The starting design is an antibody Fv that sits mainly against a charged loop of the Providencia toxin CcdB. All structures and binding effects described here are computed, and none has been tested experimentally.

Target sequence: MQYHLYLNRGDRIRYPYLLDIQSDIIDMLNTRLVIPLYDSKLVQKPLPERLNPIIYIDTHAFILMTHQMASVPLSVLGKKVIHIKNEREKIKQAIDLLIDGF

Starting design: VH: QVQLQQSGPRLVRPSQTLSLTCAISGDSITNEFSDWSWIRQSPSRGLEWLGRTNFPWGPVNDYAVSVKSRITVNPDTSRNQFTLQLNSVTPEDTALYYCARLGPENDGDGKMLDYWGQGTLVTVSS VL: QSALTQPASVSGSPGQSITISCTGTSSDVNLGVDLSWYQQHPDKAPKVLLYEVSKRLSGVSSRFSGSKSGNTASLTISGLQAEDQADYHCSSLDTRLGLVFGGGTKLTVL

A model of the two together, with the target as the first chain:
Amino acid sequence: MQYHLYLNRGDRIRYPYLLDIQSDIIDMLNTRLVIPLYDSKLVQKPLPERLNPIIYIDTHAFILMTHQMASVPLSVLGKKVIHIKNEREKIKQAIDLLIDGF
Amino acid sequence: QVQLQQSGPRLVRPSQTLSLTCAISGDSITNEFSDWSWIRQSPSRGLEWLGRTNFPWGPVNDYAVSVKSRITVNPDTSRNQFTLQLNSVTPEDTALYYCARLGPENDGDGKMLDYWGQGTLVTVSS
Amino acid sequence: QSALTQPASVSGSPGQSITISCTGTSSDVNLGVDLSWYQQHPDKAPKVLLYEVSKRLSGVSSRFSGSKSGNTASLTISGLQAEDQADYHCSSLDTRLGLVFGGGTKLTVL
């Protein structure tokens, strides 16, 4: 479901969560378009805040790795963790920057 | 019926490179749900994860801080195997070495080390 | 300091129940979905008993059970048998360190 975080059933060590950004109207495919979250404690160099905004899950900070957007099989999406409501505009702006440059 | 078969020398001299191979059958090294890891065990340190390779978006290698300067884990997709190279070994690297798969259970999301190689006792001695 | 702490040894008599603890030392250790327990007999590789805290792998006896309370997970073995004498390891994923293990617990059946 769009703007929901899922446990990553793939490389959960590096990327614990996947953010689903695909429209819920497009639900007939066996894939979803996702952006991985990266633990901010692992960051060695600052990333661009507009392209790679910080997303909080409880007290833990994660970086939205917008430039690593990918289509994944539904089987890669694990348990649904949380619905991202309050940070939707920040996420949309990161996607718009990546795709359109605005 | 996944099997991990280890091979490599059991005696290595100090300052040389420890090199082990893990051959995979019943699964593909490029399986996007699996991490392919090296783990060692000694009386003083217990079980110690050393490093991994996986293929969620391409080959990824990640190493334990304690050995990061000396370790390489290399996948070989054509032979469906992966190797451990540990450089500049000392007697402190004497241990029982395992390769293992970290993968999800069929009905759950939890990752576990579900298949292990047979183990290789490597002695570092002159 | 290890990310997961286990007692070095526990003992029990046949037929008794024993519990082995595994305590996370920081909030970065996931004692939930990736918490697993392994049994290791002498000269053999570890084998998984439990995953996701309390789920038994197919073929594992119902005598093995798992639970979690706060920052401590527990493996309980009921109806202790001689064959249960082994080393027991907990493991999980740490958000910073990757795969981590407890120090291991030697179970002696007297």
């Amino acid at each position: 479901m769009q703007y929901h975080l899922y446990l990553n059933r793939g490389d959960r060590i590096r990327y614990p969560y996947l953010l689903d950004i695909q429209s819920d109207i497009i639900d007939m495919l066996n894939t979803r378009l996702v952006i991985p979250l990266y633990d901010s404690k692992l960051v060695q160099k600052p990333l661009p805040e507009r392209l790679n905004p910080i997303i909080y899950i409880d007290t833990h900070a994660f970086i939205l790795m917008t430039h690593q957007m990918a289509s994944v099989p539904l089987s890669v999406l694990g348990k649904k963790v949380i619905h991202i409501k309050n940070e939707r505009e920040k996420i949309k702006q990161a996607i718009d920057l990546l795709i359109d440059g605005f | 019926q996944v099997q991990l078969q280890q091979s490599g020398p059991r005696l290595v001299r100090p300052s040389q490179t420890l090199s082990l191979t893990c051959a995979i059958s019943g699964d593909s090294i490029t399986n996007e749900f699996s991490d392919w890891s090296w783990i060692r065990q000694s009386p003083s340190r217990g079980l110690e994860w050393l490093g991994r390779t996986n293929f969620p978006w391409g080959p990824v290698n990640d190493y334990a801080v304690s050995v990061k300067s000396r370790i390489t884990v290399n996948p070989d997709t054509s032979r469906n195997q992966f190797t451990l190279q540990l450089n500049s070994v000392t007697p402190e690297d004497t241990a029982l070495y395992y390769c293992a798969r970290l993968g999800p259970e069929n009905d759950g999301d939890g990752k576990m080390l579900d298949y292990w190689g047979q183990g290789t006792l490597v002695t570092v001695s002159s | 300091q290890s990310a997961l702490t286990q007692p070095a040894s526990v003992s029990g008599s046949p037929g008794q129940s024993i519990t082995i603890s595994c305590t996370g030392t920081s909030s970065d250790v996931n004692l939930g979905v990736d918490l697993s327990w392994y049994q290791q007999h002498p000269d053999k590789a570890p084998k998984v008993l439990l995953y996701e805290v309390s789920k038994r792998l197919s073929g594992v006896s119902s005598r093995f059970s798992g639970s979690k309370s706060g920052n401590t997970a527990s493996l309980t073995i009921s109806g202790l048998q001689a064959e249960d004498q082994a080393d027991y390891h907990c493991s999980s994923l740490d958000t910073r360190l990757g795969l981590v293990f407890g120090g291991g617990t030697k179970l002696t059946v007297l």

Numbering is sequential along each chain. Heavy Asp109, heavy Arg52 and light Asp34 form salt bridges with target Arg9, Asp11 and Arg12, respectively. Heavy Phe33 and Trp57 supply aromatic packing, while CDR-L3 reaches target Ile13, Asp39 and Leu42. Each round mutates the parent sequence, the best design so far.

## Round 1: Light 95

What does light T95W do in CDR-L3? Predicted affinity holds steady, and the mutation is not kept. Threonine's hydrogen bond to target Asp39 gives way to packing against target His60 and Phe62, apparently an even trade.

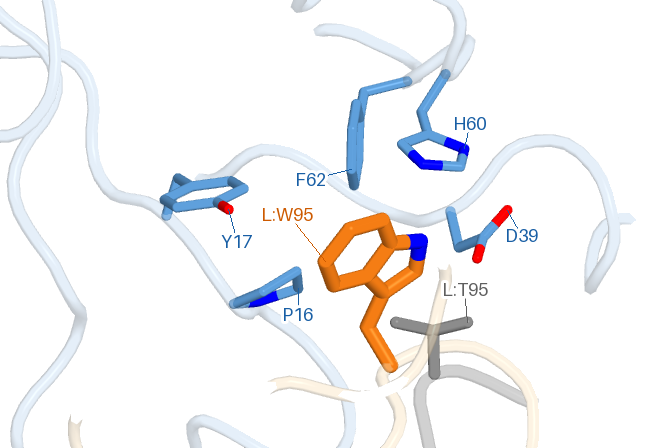
Light T95W, old side chain gray and new orange, with target Asp39, His60 and Phe62 in blue. The close-ups each come from a single predicted structure, whose polar contacts are dashed; the description keeps to bonds found in a majority of the models.

## Round 2: Light 95 and 96

How does light T95W/R96I fare? Predicted affinity falls sharply. In the parent sequence, light Arg96 rests against target Leu42; the variant cannot be placed reliably. Since T95W alone is neutral, R96I appears responsible, at least alongside tryptophan.

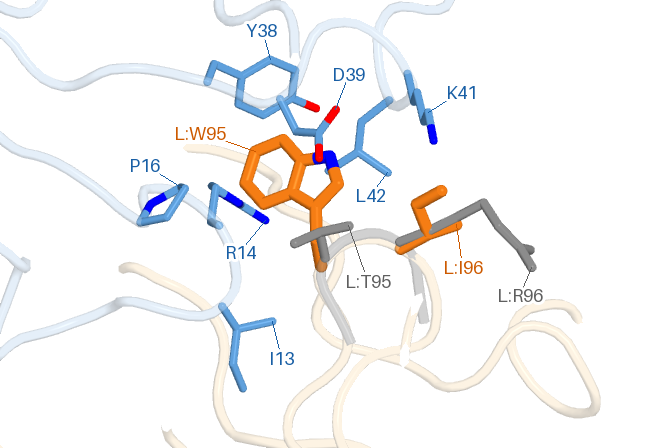
Light T95W/R96I, overlaid on the parent's pose, with target Asp39, Lys41 and Leu42.

## Round 3: Heavy 32, light 93

What follows from heavy E32Q/light L93A? A large fall in predicted affinity. Heavy Glu32 only grazes the target, whereas light Leu93 packs against target Ile13. Alanine may be too short for that hydrophobic contact, but the new pose is uncertain and neither mutation is tested alone.

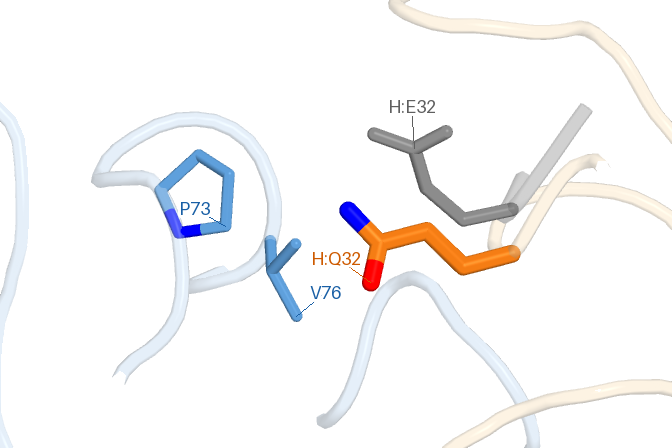
Heavy E32Q with target Pro73 and Val76.

## Round 4: Heavy 109

Does heavy D109E, a longer acid in CDR-H3, matter? Yes, predicted affinity falls. Aspartate pairs with target Arg9 and makes backbone-mediated hydrogen bonds with target Arg12 and Lys79. Glutamate keeps the charge, suggesting that length matters, though no dependable pose shows how.

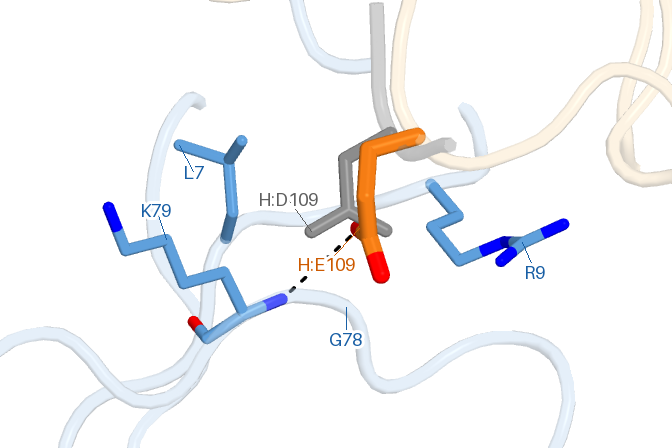
Heavy D109E with target Leu7, Arg9, Gly78 and Lys79.

## Round 5: Light 27 and 34

What about light S27D/D34Y in CDR-L1? Predicted affinity falls steeply. Light Ser27 merely brushes target His60, but tyrosine cannot reproduce light Asp34's salt bridge to target Arg12. That is a plausible cause, although the variant's placement is unresolved.

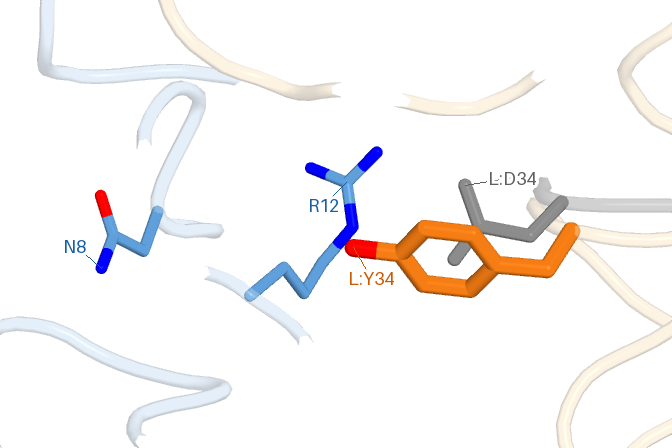
Light D34Y, overlaid on the parent's pose, with target Asn8 and Arg12.

## Round 6: Heavy 33

How does CDR-H1 take heavy F33L? Predicted affinity rises greatly, and this becomes the parent sequence. Phenylalanine lies against target Arg9, Ser75 and Val76; leucine retains Arg9 and Val76. Heavy Trp57 gains contact with target Pro36, and heavy Pro104 with target Arg9, so the smaller side chain may let neighboring loops settle closer.

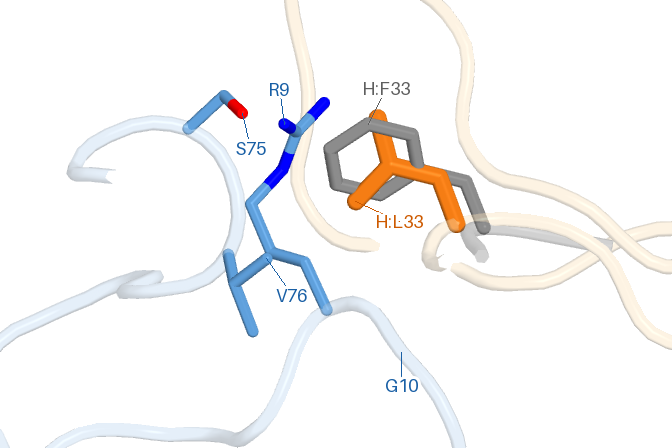
Heavy F33L with target Arg9, Gly10, Ser75 and Val76.

## Round 7: Heavy 52, light 34

What happens with heavy R52T/light D34R? Predicted affinity falls a long way, and no reliable pose emerges. Threonine cannot maintain heavy Arg52's salt bridge to target Asp11, while light Arg34 would face a like charge in target Arg12. Either could contribute.

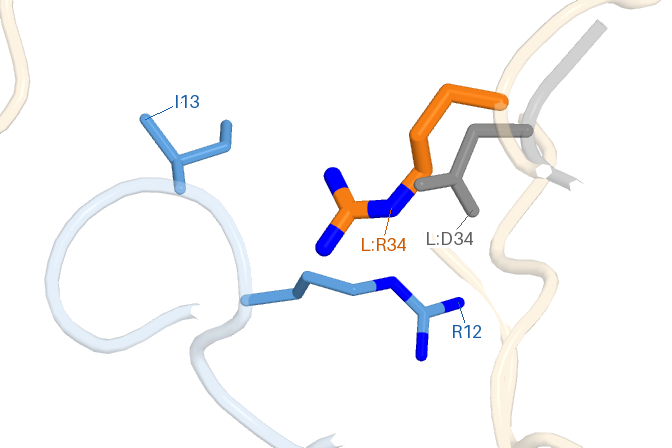
Light D34R, overlaid on the parent's pose, with target Arg12 and Ile13.

## Round 8: Heavy 102, light 98

Where does heavy L102M/light G98P lead? To a fall in predicted affinity. Both original CDR3 residues skim target Ile13. Proline now packs against it, but methionine makes no lasting contact and light Leu93 loses touch with target Arg12. Proline's rigidity may unsettle CDR-L3.

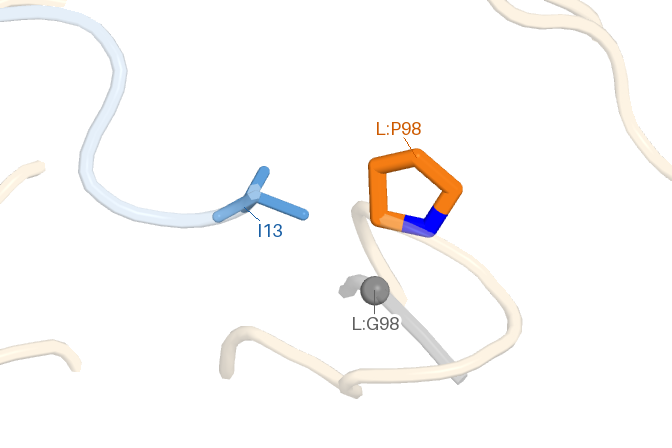
Light G98P with target Ile13.

## Round 9: Heavy 33, light 95

What comes of heavy L33V/light T95K? Predicted affinity is about level, so the parent sequence stays. Valine preserves leucine's packing against target Arg9 and Val76. Lysine turns a faint contact with target Asp39 into a salt bridge, but sits near the positive target Lys41, and heavy Asn54 loses its hold on target Asp11. These effects may cancel.

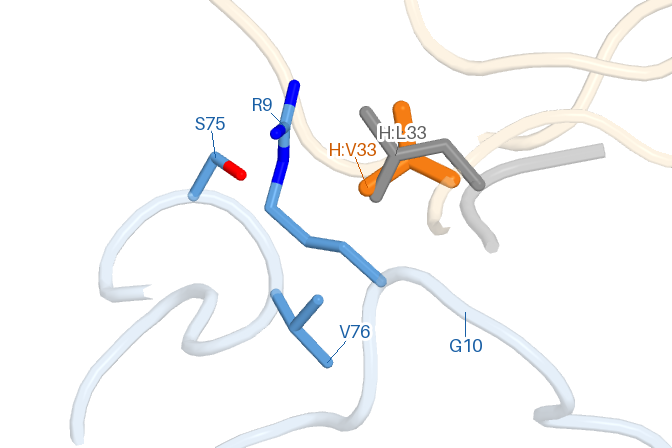
Heavy L33V with target Arg9, Gly10, Ser75 and Val76.

## Round 10: Heavy 56 and 57

What does heavy P56S/W57L do in CDR-H2? Predicted affinity rises, and both mutations carry forward. Serine rests against target Gly10, where proline only grazed Asp11 and Arg14. Leucine keeps tryptophan's packing with target Tyr15 and Pro36 but gives up Ala70. A slimmer, more flexible loop may fit better, though neither mutation can be credited alone.

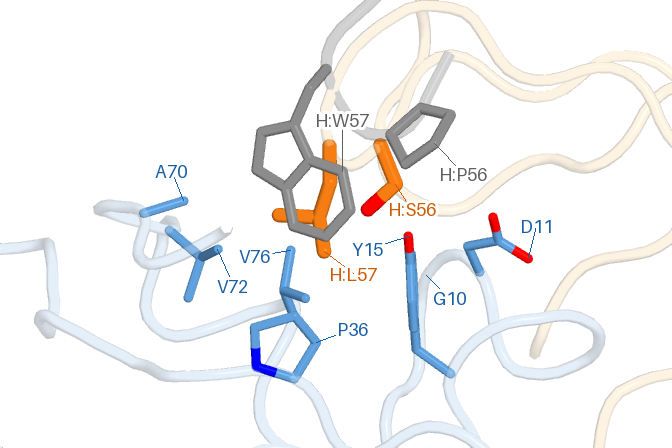
Heavy P56S/W57L with target Gly10, Tyr15, Pro36 and Ala70.

## Round 11: Heavy 104, light 99

How does heavy P104D/light L99V compare? Predicted affinity rises, giving a new parent sequence. Aspartate replaces proline's packing against target Arg9 with a salt bridge. That arginine also gains a hydrogen bond from heavy Asn106, while losing its bridge to heavy Asp109 and backbone hydrogen bonds from CDR-H3. Light Val99 just reaches target Ile13, where leucine had no consistent contact. The rearrangement around Arg9 may explain the gain, but the mutations are not separated.

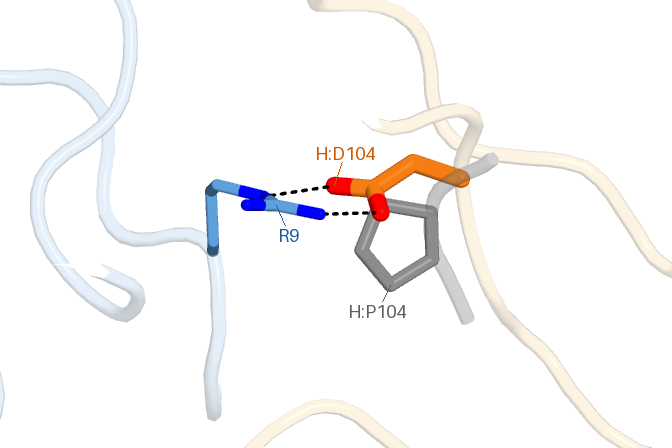
Heavy P104D with target Arg9.

## Round 12: Heavy 33 and 56

What is the effect of heavy L33Q/S56D? Predicted affinity falls. Glutamine hydrogen-bonds to target Ser75 but abandons leucine's packing against Arg9 and Val76. Aspartate keeps the target Gly10 contact and adds hydrogen bonds to Asn8 and the Asp11 backbone. Polar groups must shed water to form such bonds, so these may not repay the lost packing.

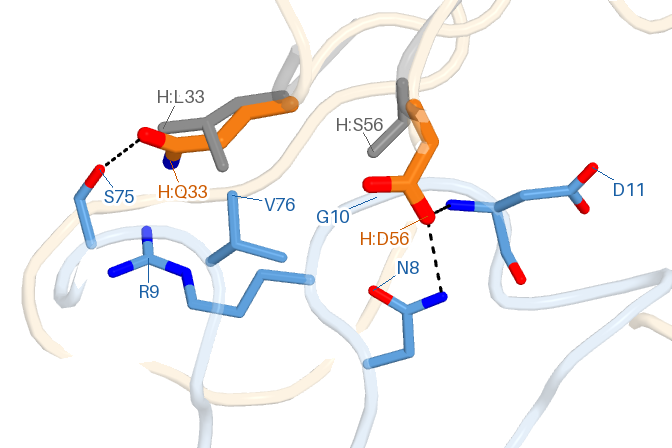
Heavy L33Q/S56D with target Asn8, Asp11, Ser75 and Val76.

## Round 13: Heavy 56 and 104

And heavy S56R/D104W? The fall in predicted affinity is large. Arginine leans on target Asp11 instead of Gly10, and tryptophan gives up the salt bridge to target Arg9 without finding a stable contact. Heavy Asp109 regains that bridge, but heavy Leu33, Asn54 and Val60 each lose some packing, suggesting that the added bulk disturbs the fit.

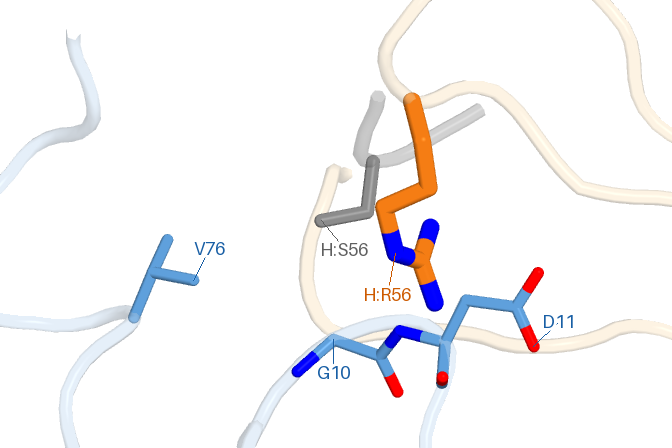
Heavy S56R with target Gly10, Asp11 and Val76.

## Round 14: Heavy 105 and 106

How does CDR-H3 respond to heavy E105L/N106D? Predicted affinity hardly moves, and neither mutation is kept. Heavy position 105 stays marginal, while 106 exchanges a hydrogen bond to target Arg9 for a salt bridge. With heavy Asp104 already paired there, another acid may add little.

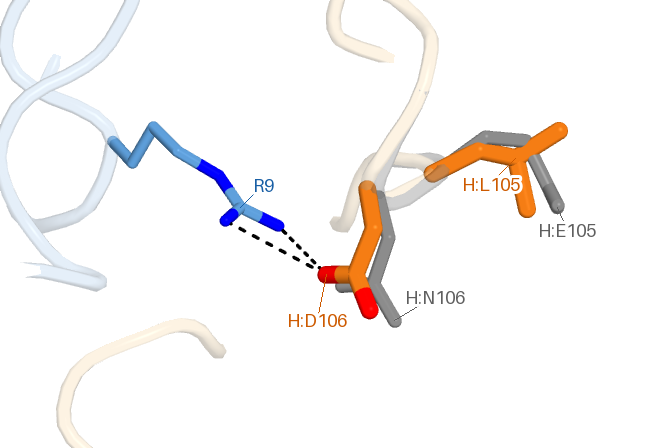
Heavy E105L/N106D with target Arg9.

## Round 15: Heavy 33 and 61

What does heavy L33F/N61S bring? Predicted affinity falls. Phenylalanine meets target Arg9, Ser75 and Val76, just as leucine now does. Serine loses asparagine's glancing contact with target Arg14, and heavy Val60 also parts from that residue. The result agrees with round 6's preference for leucine, although N61S may contribute.

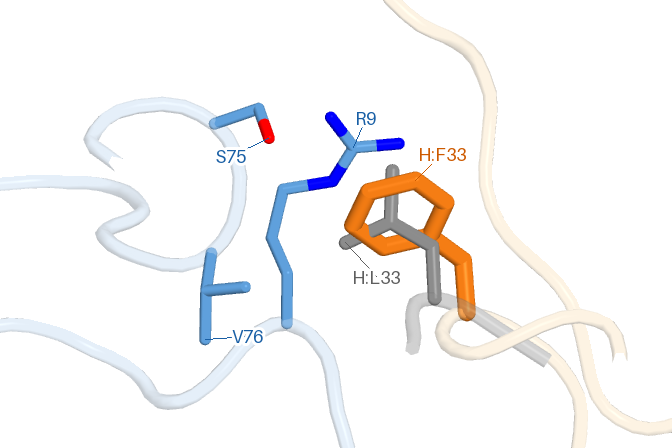
Heavy L33F with target Arg9, Ser75 and Val76.

## What the target favors

The best design comes from round 11 and carries heavy F33L/P56S/W57L/P104D with light L99V. Its predicted affinity is far above the start's, and its interface is modeled with confidence.

Final design: VH: QVQLQQSGPRLVRPSQTLSLTCAISGDSITNELSDWSWIRQSPSRGLEWLGRTNFSLGPVNDYAVSVKSRITVNPDTSRNQFTLQLNSVTPEDTALYYCARLGDENDGDGKMLDYWGQGTLVTVSS VL: QSALTQPASVSGSPGQSITISCTGTSSDVNLGVDLSWYQQHPDKAPKVLLYEVSKRLSGVSSRFSGSKSGNTASLTISGLQAEDQADYHCSSLDTRLGVVFGGGTKLTVL

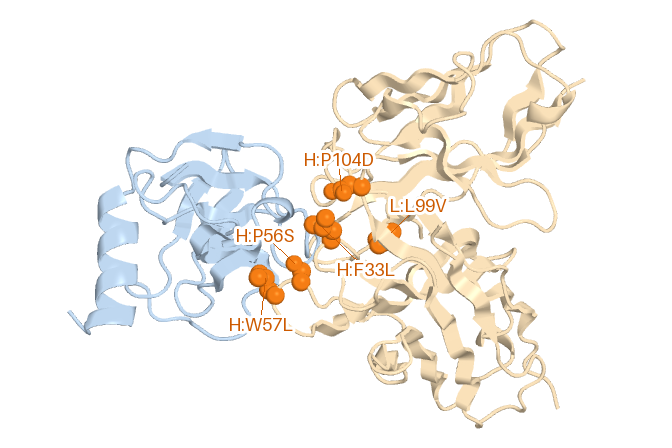
The final complex, with the target pale blue, the binder pale orange and side chains that differ from the start as orange spheres.

The predictions favor matching the charges on the target's loop: heavy Asp104 and Asn106 at Arg9, heavy Arg52 at Asp11, light Asp34 at Arg12, and heavy framework Asp62 at Arg14. At heavy 109, which hydrogen-bonds to the target's Lys79 backbone, they prefer aspartate to glutamate.

Around those charges, they favor medium-sized aliphatic side chains: leucine or perhaps valine at heavy 33 against target Val76, heavy Leu57 against Tyr15 and Pro36, and light Leu93 and heavy Leu102 against Ile13. A small serine at heavy 56 and arginine at light 96 complete the preferred set, while light 95 tolerates variety.

They disfavor phenylalanine at heavy 33. On the less certain evidence of paired mutations, they also argue against glutamine there, bulky residues at heavy 56 and 104, and removing the charge partners of target Asp11 and Arg12. An extra hydrogen bond or salt bridge does not guarantee a rise in predicted affinity.